# Nanobody substitutions against a putative Bacteroidota toxin

The target is a putative toxin-antitoxin system toxin component from Bacteroidota.

Target sequence: MLRWYIICKENDWQSFSVLKQQLPGTDYVGNDLYVFNTLGNKYRLIARIFFNPRTIFVKFIGTHADYDRVRLSDL

Starting nanobody (VHH), numbered sequentially: QVQLVETGGGLVQPGGSLRLSCTASGFTISTRRMTWYRQAPGKQRELVAVINSPGEDTNYTDSVRGRFTISRDNTKNMVYLQMNSLKPEDTAVYYCNVVSGSSWGQGTQVTVSS

Backbone model:
């Protein structure tokens, strides 16, 4: 969590491809939602991200099992 | 050994329909969020559709919304992609996987041409 926050705070990604260069495990799941592995791949974090201006809204943090079930439409 | 096999591709005319299937062996997919991706020549693999583990919630990339439907049958360990109103821009190799999965199947070719 802290490392993910620091990376986000210190970087102004211009696009998903730049984001994925820095965080290769990141996946896009539609509707501007991006999925990250955090805390040594123990948790999934979902954020809505806009790139101009770069804006990040954390929408979900949960275990891998929680992630597999979560309704993206509720985020 | 985890194995993903995509089937159902083919050559179709614009406006046509195809139904893709994804079979998993070596694990049960009923607990996993599953995703269809596609990759056209010279392009990066991109999201097409995603479905949560119960199959109650789906999402799509904008270019296929309203035309494609992702579904699953957890009792058969299968995921499907129904593709309607196909366009030449849908031409690609289609793959299924888990999110953050590193093992890829061979994919199934979809070609939309007159």
């Amino acid at each position: 969590m802290l490392r993910w926050y620091i990376i986000c705070k210190e970087n102004d990604w211009q696009s998903f491809s730049v984001l994925k260069q820095q965080l290769p495990g990141t996946d896009y799941v539609g509707n501007d939602l991006y999925v990250f592995n955090t805390l040594g791949n123990k948790y999934r974090l979902i954020a809505r991200i806009f790139f101009n201006p770069r804006t990040i809204f954390v929408k979900f943090i949960g275990t891998h099992a929680d992630y597999d079930r979560v309704r993206l439409s509720d985020l | 050994q985890v194995q993903l096999v995509e089937t159902g591709g083919g050559l179709v005319q614009p406006g046509g329909s195809l139904r893709l299937s994804c079979t998993a062996s070596g694990f049960t997919i009923s607990t996993r969020r599953m995703t269809w991706y596609r990759q056209a020549p010279g392009k990066q693999r991109e999201l097409v559709a995603v479905i949560n583990s119960p199959g109650e919630d789906t999402n799509y990339t904008d270019s296929v919304r309203g035309r494609f439907t992702i579904s699953r049958d957890n009792t058969k360990n299968m995921v499907y992609l129904q593709m309607n109103s196909l366009k030449p821009e849908d031409t690609a190799v289609y793959y299924c996987n888990v999110v953050s999965g590193s093992s890829w199947g061979q994919g199934t070719q979809v070609t939309v041409s007159s």

All complexes here are computed models, and the binding outcomes drawn from them are predictions, not measurements.

## Asn52 to Asp, Glu56 to Gln

Changing Asn52 to Asp and Glu56 to Gln, both in CDR2, is predicted to impair binding severely. Asn52 hydrogen-bonds to the backbone of target Arg69, whereas Asp, lacking the amide donor, only grazes that stretch. Gln56 trades a salt bridge with target Arg71 for a hydrogen bond. Either loss could matter, and the starting design remains the running best.

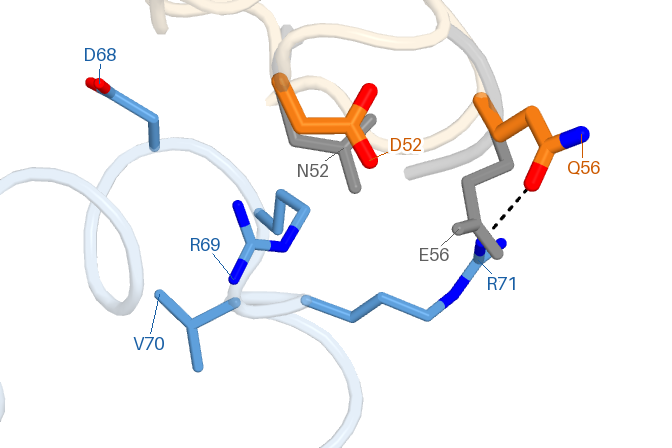
Asn52 to Asp and Glu56 to Gln beside target Asp68 to Arg71, with old side chains gray, new ones orange and target residues blue. These views use one predicted model apiece and draw its polar contacts as dashes; some don't hold up in repeat predictions, and the text doesn't count them.

## Asn52 to Met, Ser53 to Tyr

With Met for Asn52 and Tyr for Ser53, the candidate is expected to be a much weaker binder. The original residues hydrogen-bond to the backbone of target Arg69 and Asp68, respectively. Bulkier side chains may not fit so close to the main chain, but the candidate cannot be placed reliably.

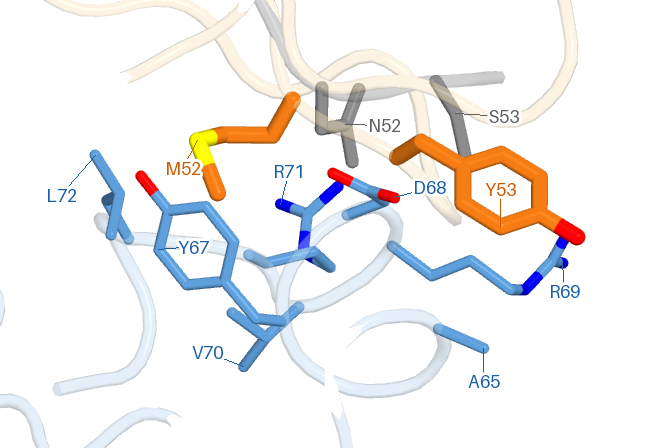
Asn52 to Met and Ser53 to Tyr, overlaid on the earlier pose near target Tyr67 to Leu72.

## Arg33 to Glu, Asp57 to Gln

The predicted effect of Arg33 to Glu in CDR1 with Asp57 to Gln in CDR2 is strongly negative. Arg33 hydrogen-bonds to the backbone of target Tyr67 and Val70, and Asp57 to target Leu72 and Ser73. The candidate binds in a different modelled orientation, with Glu33 forming salt bridges to target Arg48 and Lys59 and Gln57 against target Phe57. These contacts apparently cannot replace the original ones.

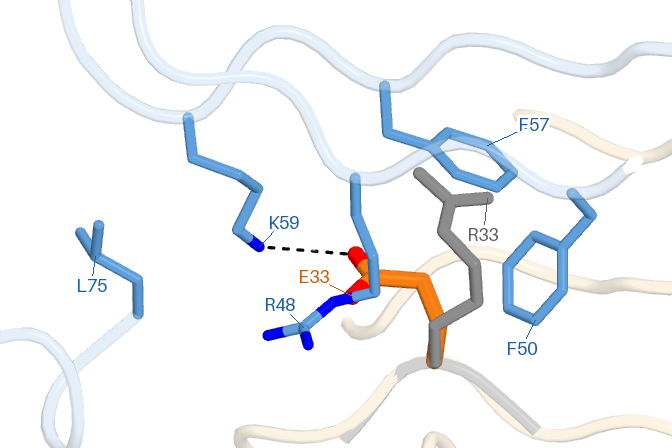
Arg33 to Glu near target Arg48, Phe50, Phe57 and Lys59, with the old binder overlaid on the new pose.

## Val99 to Arg

Replacing Val99 in CDR3 with Arg is predicted to improve binding. Valine rests against target Asp27 and Tyr67. Arginine forms a salt bridge with Asp27, hydrogen-bonds to the backbone of target Gly25 and lies along target Arg44. These polar gains seem to outweigh the like charge of Arg44, and the candidate becomes the running best.

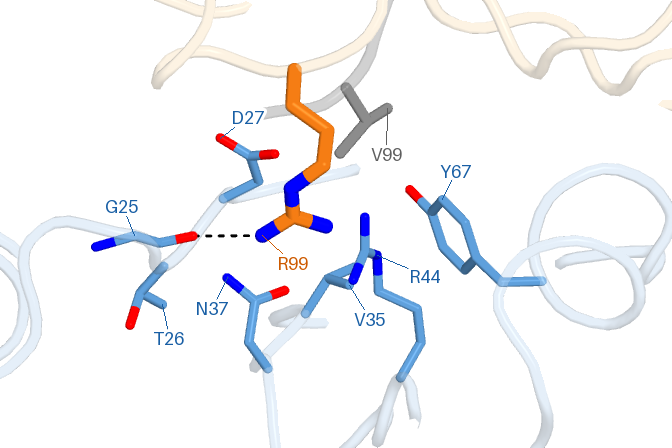
Val99 to Arg among target Gly25, Asp27, Arg44 and Tyr67.

## Arg32 to Lys

Arg32 to Lys, in CDR1, leaves predicted binding about the same. The salt bridge to target Asp68 fades to a marginal contact, suggesting that it contributes little while the positive charge remains. The running best keeps Arg32.

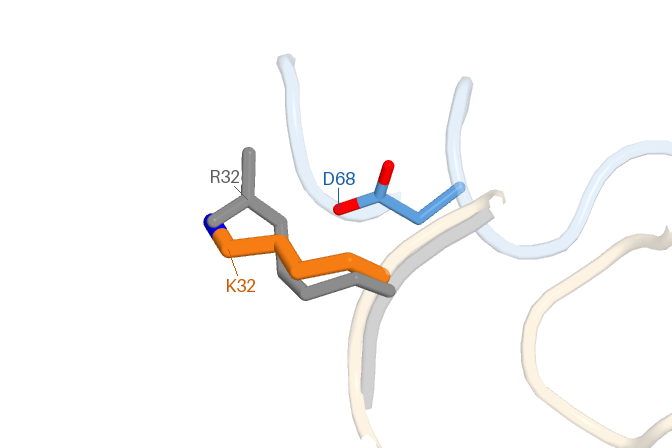
Arg32 to Lys next to target Asp68.

## Asp57 to Glu

Lengthening Asp57 to Glu gives a candidate expected to be a weaker binder. Glutamate retains the hydrogen bonds to target Leu72 and Ser73, but binder Glu56 no longer rests on target Arg71. The contacts explain little here, though the longer side chain may fit less comfortably.

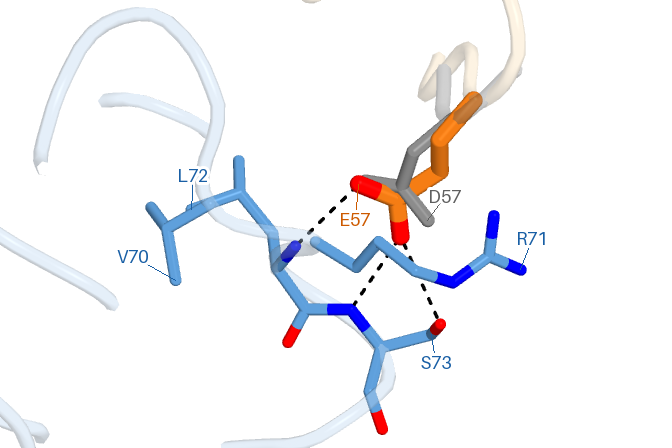
Asp57 to Glu beside target Arg71, Leu72 and Ser73.

## Arg33 to Trp

Tryptophan in place of Arg33 is predicted to impair binding sharply, and no dependable complex emerges. Arginine lies against target Tyr67 and Asp68 while donating hydrogen bonds to the target backbone. A rigid indole probably cannot reproduce that combination of reach and donors.

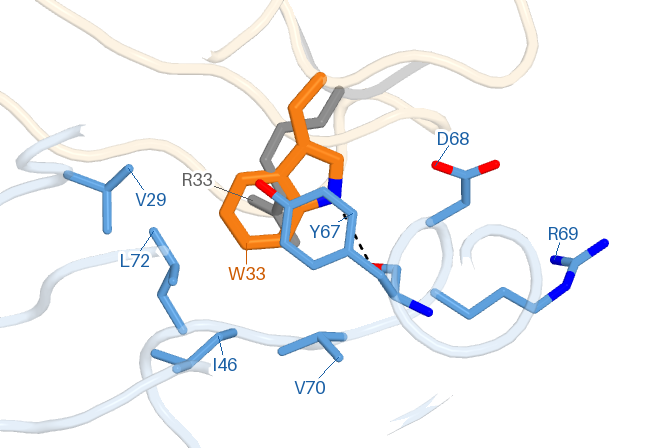
Arg33 to Trp near target Val29, Tyr67, Val70 and Leu72.

## Asp57 to Val

For Asp57 to Val, the predicted effect is strongly negative. The binding mode becomes uncertain, plausibly because valine cannot accept the hydrogen bonds that aspartate takes from target Leu72 and Ser73.

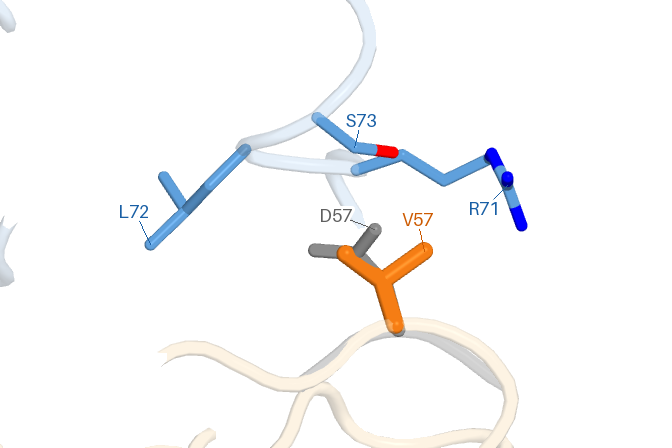
Asp57 to Val, overlaid on the earlier pose at target Arg71, Leu72 and Ser73.

## Asn52 to Gln

The Asn52 to Gln candidate is expected to be a far weaker binder, with no well-defined placement. Glutamine keeps the amide but extends it by a methylene, so the hydrogen bond to the backbone of target Arg69 seems to depend on length as well as chemistry.

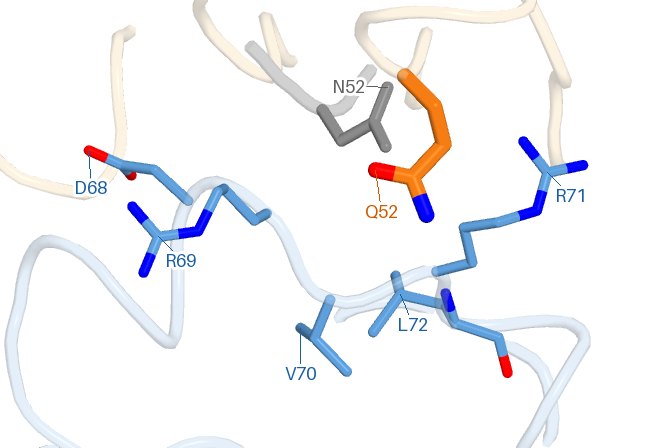
Asn52 to Gln alongside target Asp68 to Leu72.

## Ser100 to Asn

Substituting Asn for Ser100 in CDR3 has a positive predicted effect. Serine hydrogen-bonds to target Lys20 and Asp27, whereas asparagine bonds to target Asn41. Binder Arg99 also rests less on Asp27, keeping its salt bridge, and settles against target Val35 and Tyr67. The gain may come from this reseating of the loop. Asn100 joins Arg99 in the running best.

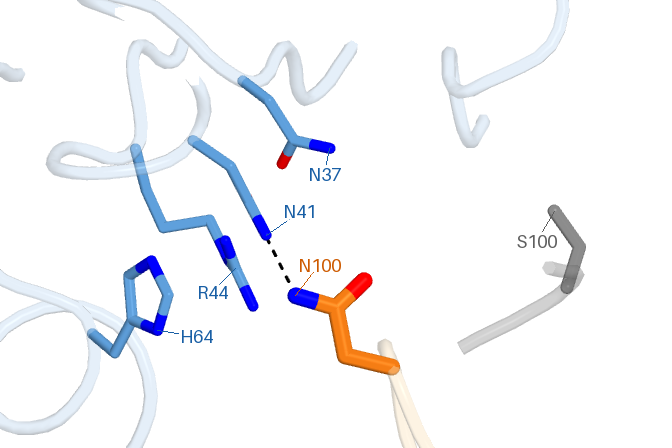
Ser100 to Asn near target Asn37, Asn41 and Arg44, with the old binder overlaid on the new pose.

## Asn52 to Leu

Asn52 to Leu is predicted to impair binding greatly, leaving the complex poorly defined. Leucine resembles asparagine in shape but its side chain cannot hydrogen-bond to target Arg69, which suggests that filling the space is not enough.

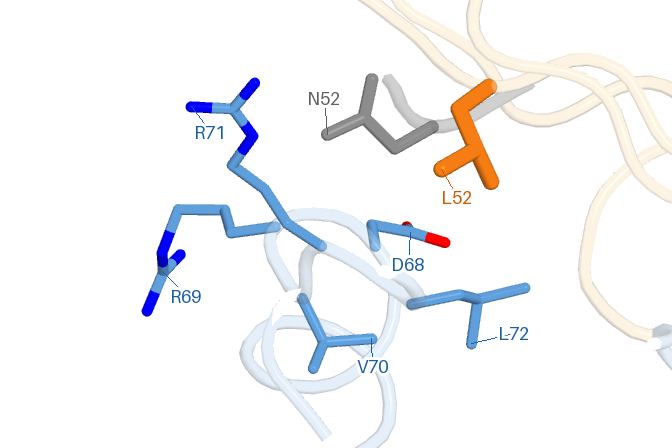
Asn52 to Leu alongside target Asp68 to Leu72.

## Asn52 to Met, Arg99 to Leu

Combining Asn52 to Met with Arg99 to Leu is expected to make a much weaker binder. These nonpolar side chains give up the bond to target Arg69 and arginine's polar links to target Gly25, Asp27 and Asn37. No trustworthy arrangement is found. Since single substitutions at binder position 52 do similar damage, the cost of Leu99 is unknown.

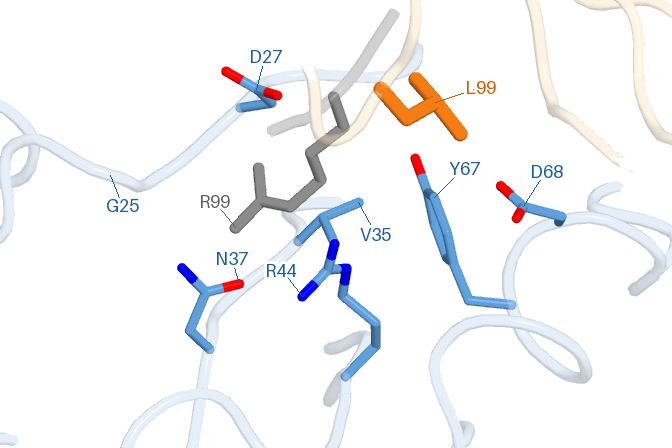
Arg99 to Leu, overlaid on the earlier pose among target Gly25, Asp27, Val35, Asn37 and Arg44.

## Asn100 to Leu

The predicted effect of Asn100 to Leu is negative. The hydrogen bond to target Asn41 disappears, leucine finds no lasting partner, and binder Arg99 loses contact with target Val35. This polar patch appears to prefer a side chain that can hydrogen-bond.

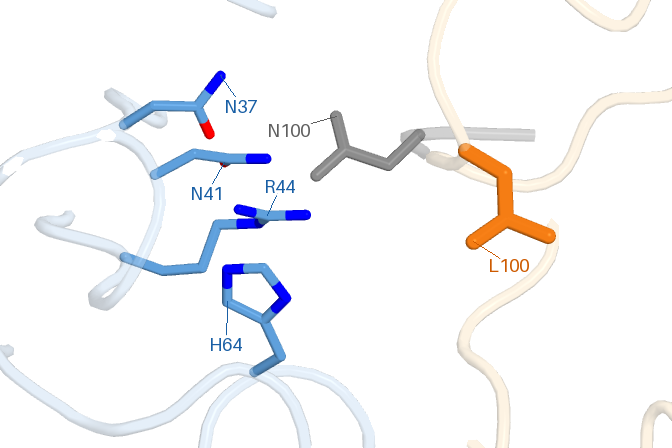
Asn100 to Leu near target Asn37, Asn41 and Arg44.

## Arg32 to Glu, Asn52 to Gly

Together, Arg32 to Glu and Asn52 to Gly are predicted to impair binding heavily. Glu32 would face a like charge in target Asp68, and Gly52 has no side chain to reach target Arg69. Either could be responsible, as the model settles on no credible orientation.

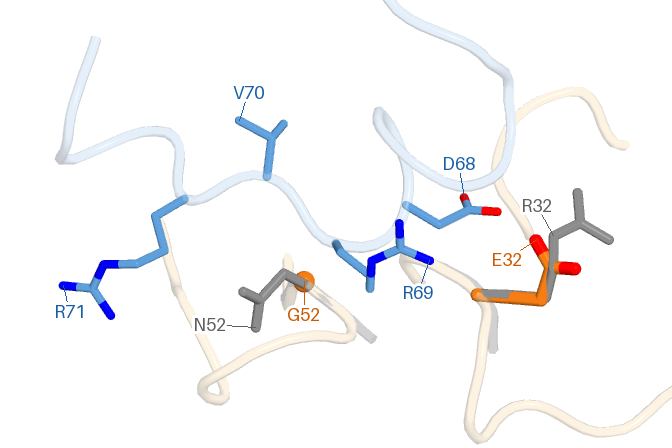
Arg32 to Glu and Asn52 to Gly, overlaid on the earlier pose near target Asp68 to Arg71.

## Pro54 to Asp

With Pro54 in CDR2 changed to Asp, the predicted effect is roughly neutral. Proline only brushes target Asp68 and Arg69, and aspartate makes no persistent contact. Binder Glu56 loses its salt bridge with target Arg71, hinting that this bridge is dispensable. The running best keeps Pro54.

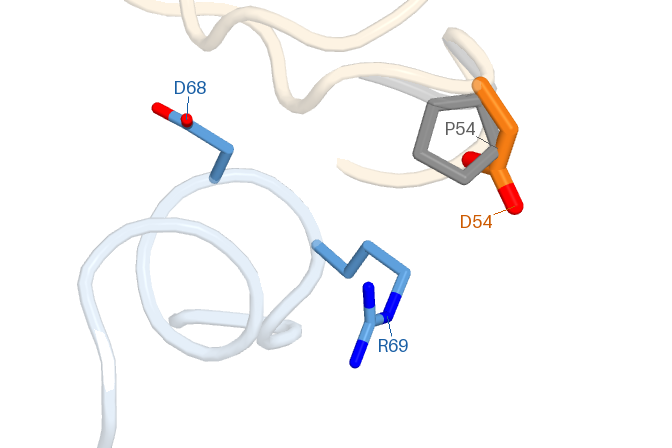
Pro54 to Asp near target Asp68 and Arg69.

## Asp57 to Tyr

Tyrosine at Asp57 yields a candidate expected to be a far weaker binder, whose position on the target is unresolved. The large neutral ring is probably unable to stand in for a compact carboxylate against the backbone of target Leu72 and Ser73.

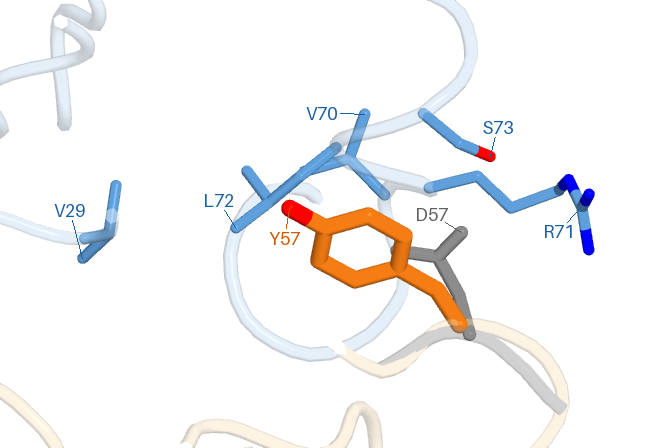
Asp57 to Tyr, overlaid on the earlier pose near target Val29 and Val70 to Ser73.

## Glu56 to Gly, Asn59 to Gly

Trimming both Glu56 and Asn59 in CDR2 to Gly is predicted to improve binding. Glu56 gives up its salt bridge with target Arg71, and Asn59 its hydrogen bonds to target Val29 and Asn31. The glycines themselves make little contact, but binder Val50 now meets target Val29 and binder Asp57 rests on target Leu72. Framework Leu47 shifts from target Tyr28 to Asp27, while binder Arg33 and Ser53 lose some packing.

The smaller residues may let CDR2 sit more favorably, though neither substitution can be credited alone. Both enter the running best.

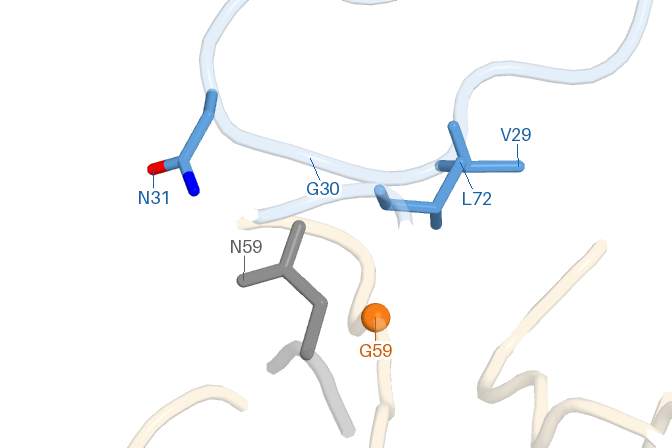
Asn59 to Gly beside target Val29, Gly30, Asn31 and Leu72.

## Arg33 to Thr, Asp57 to Ser

Arg33 to Thr with Asp57 to Ser has a strongly negative predicted effect, and the modelled complex is unreliable. Threonine is probably too short to reach the backbone of target Tyr67 and Val70. Serine cannot keep the salt bridge that Asp57 now makes with target Arg71. Their separate costs are unknown.

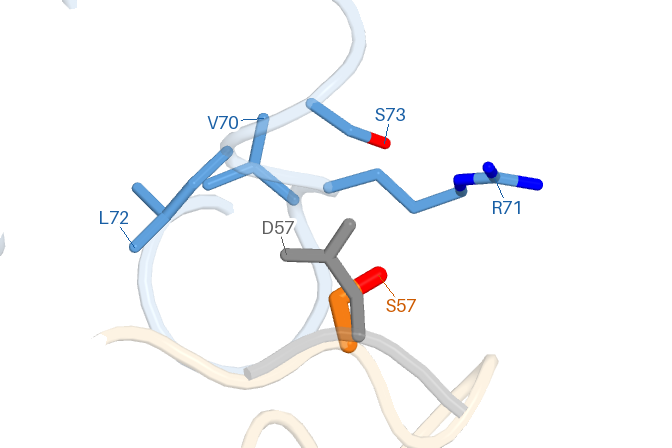
Asp57 to Ser, overlaid on the earlier pose at target Val70 to Ser73.

## The final design and what the target favors

The overall best carries Glu56 to Gly, Asn59 to Gly, Val99 to Arg and Ser100 to Asn. It is expected to be a much stronger binder than the start, with a confidently modelled interface.

Final sequence: QVQLVETGGGLVQPGGSLRLSCTASGFTISTRRMTWYRQAPGKQRELVAVINSPGGDTGYTDSVRGRFTISRDNTKNMVYLQMNSLKPEDTAVYYCNVRNGSSWGQGTQVTVSS

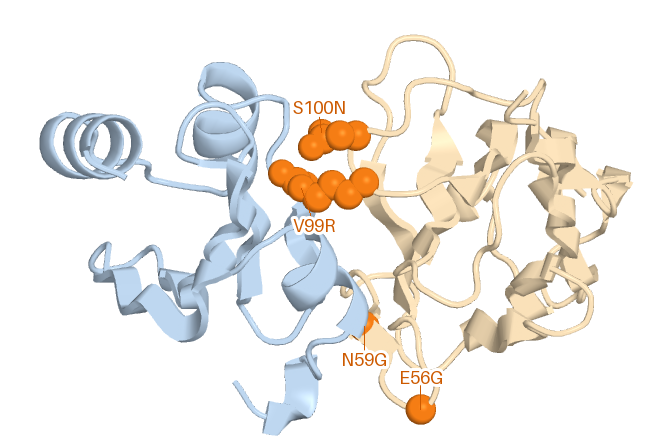
The final complex, with the target pale blue, the binder pale orange and side chains that differ from the start as orange spheres.

The predictions favor precise hydrogen bonding to the target backbone from Tyr67 to Ser73. On the binder, that means a long donor at Arg33, a short amide at Asn52 and a short carboxylate at Asp57. Every candidate altering one of these is predicted to impair binding, even with Gln52 or Glu57 alone. Binder Ser53 adds bonds to target Asp68.

In CDR3, the predictions favor a long cation, Arg99, to pair with target Asp27, and a polar amide, Asn100, which in the final model bonds to target Asn37 and Arg44. Glycines at binder positions 56 and 59 are favored as a pair, with binder Leu47 and Val50 against target Val29 and Tyr60 bonding to its backbone. Binder position 32 tolerates Lys, and position 54 tolerates Asp.

The models argue against bulky or nonpolar replacements at binder positions 33, 52 and 57, against lengthening 52 or 57, and against leucine at 100.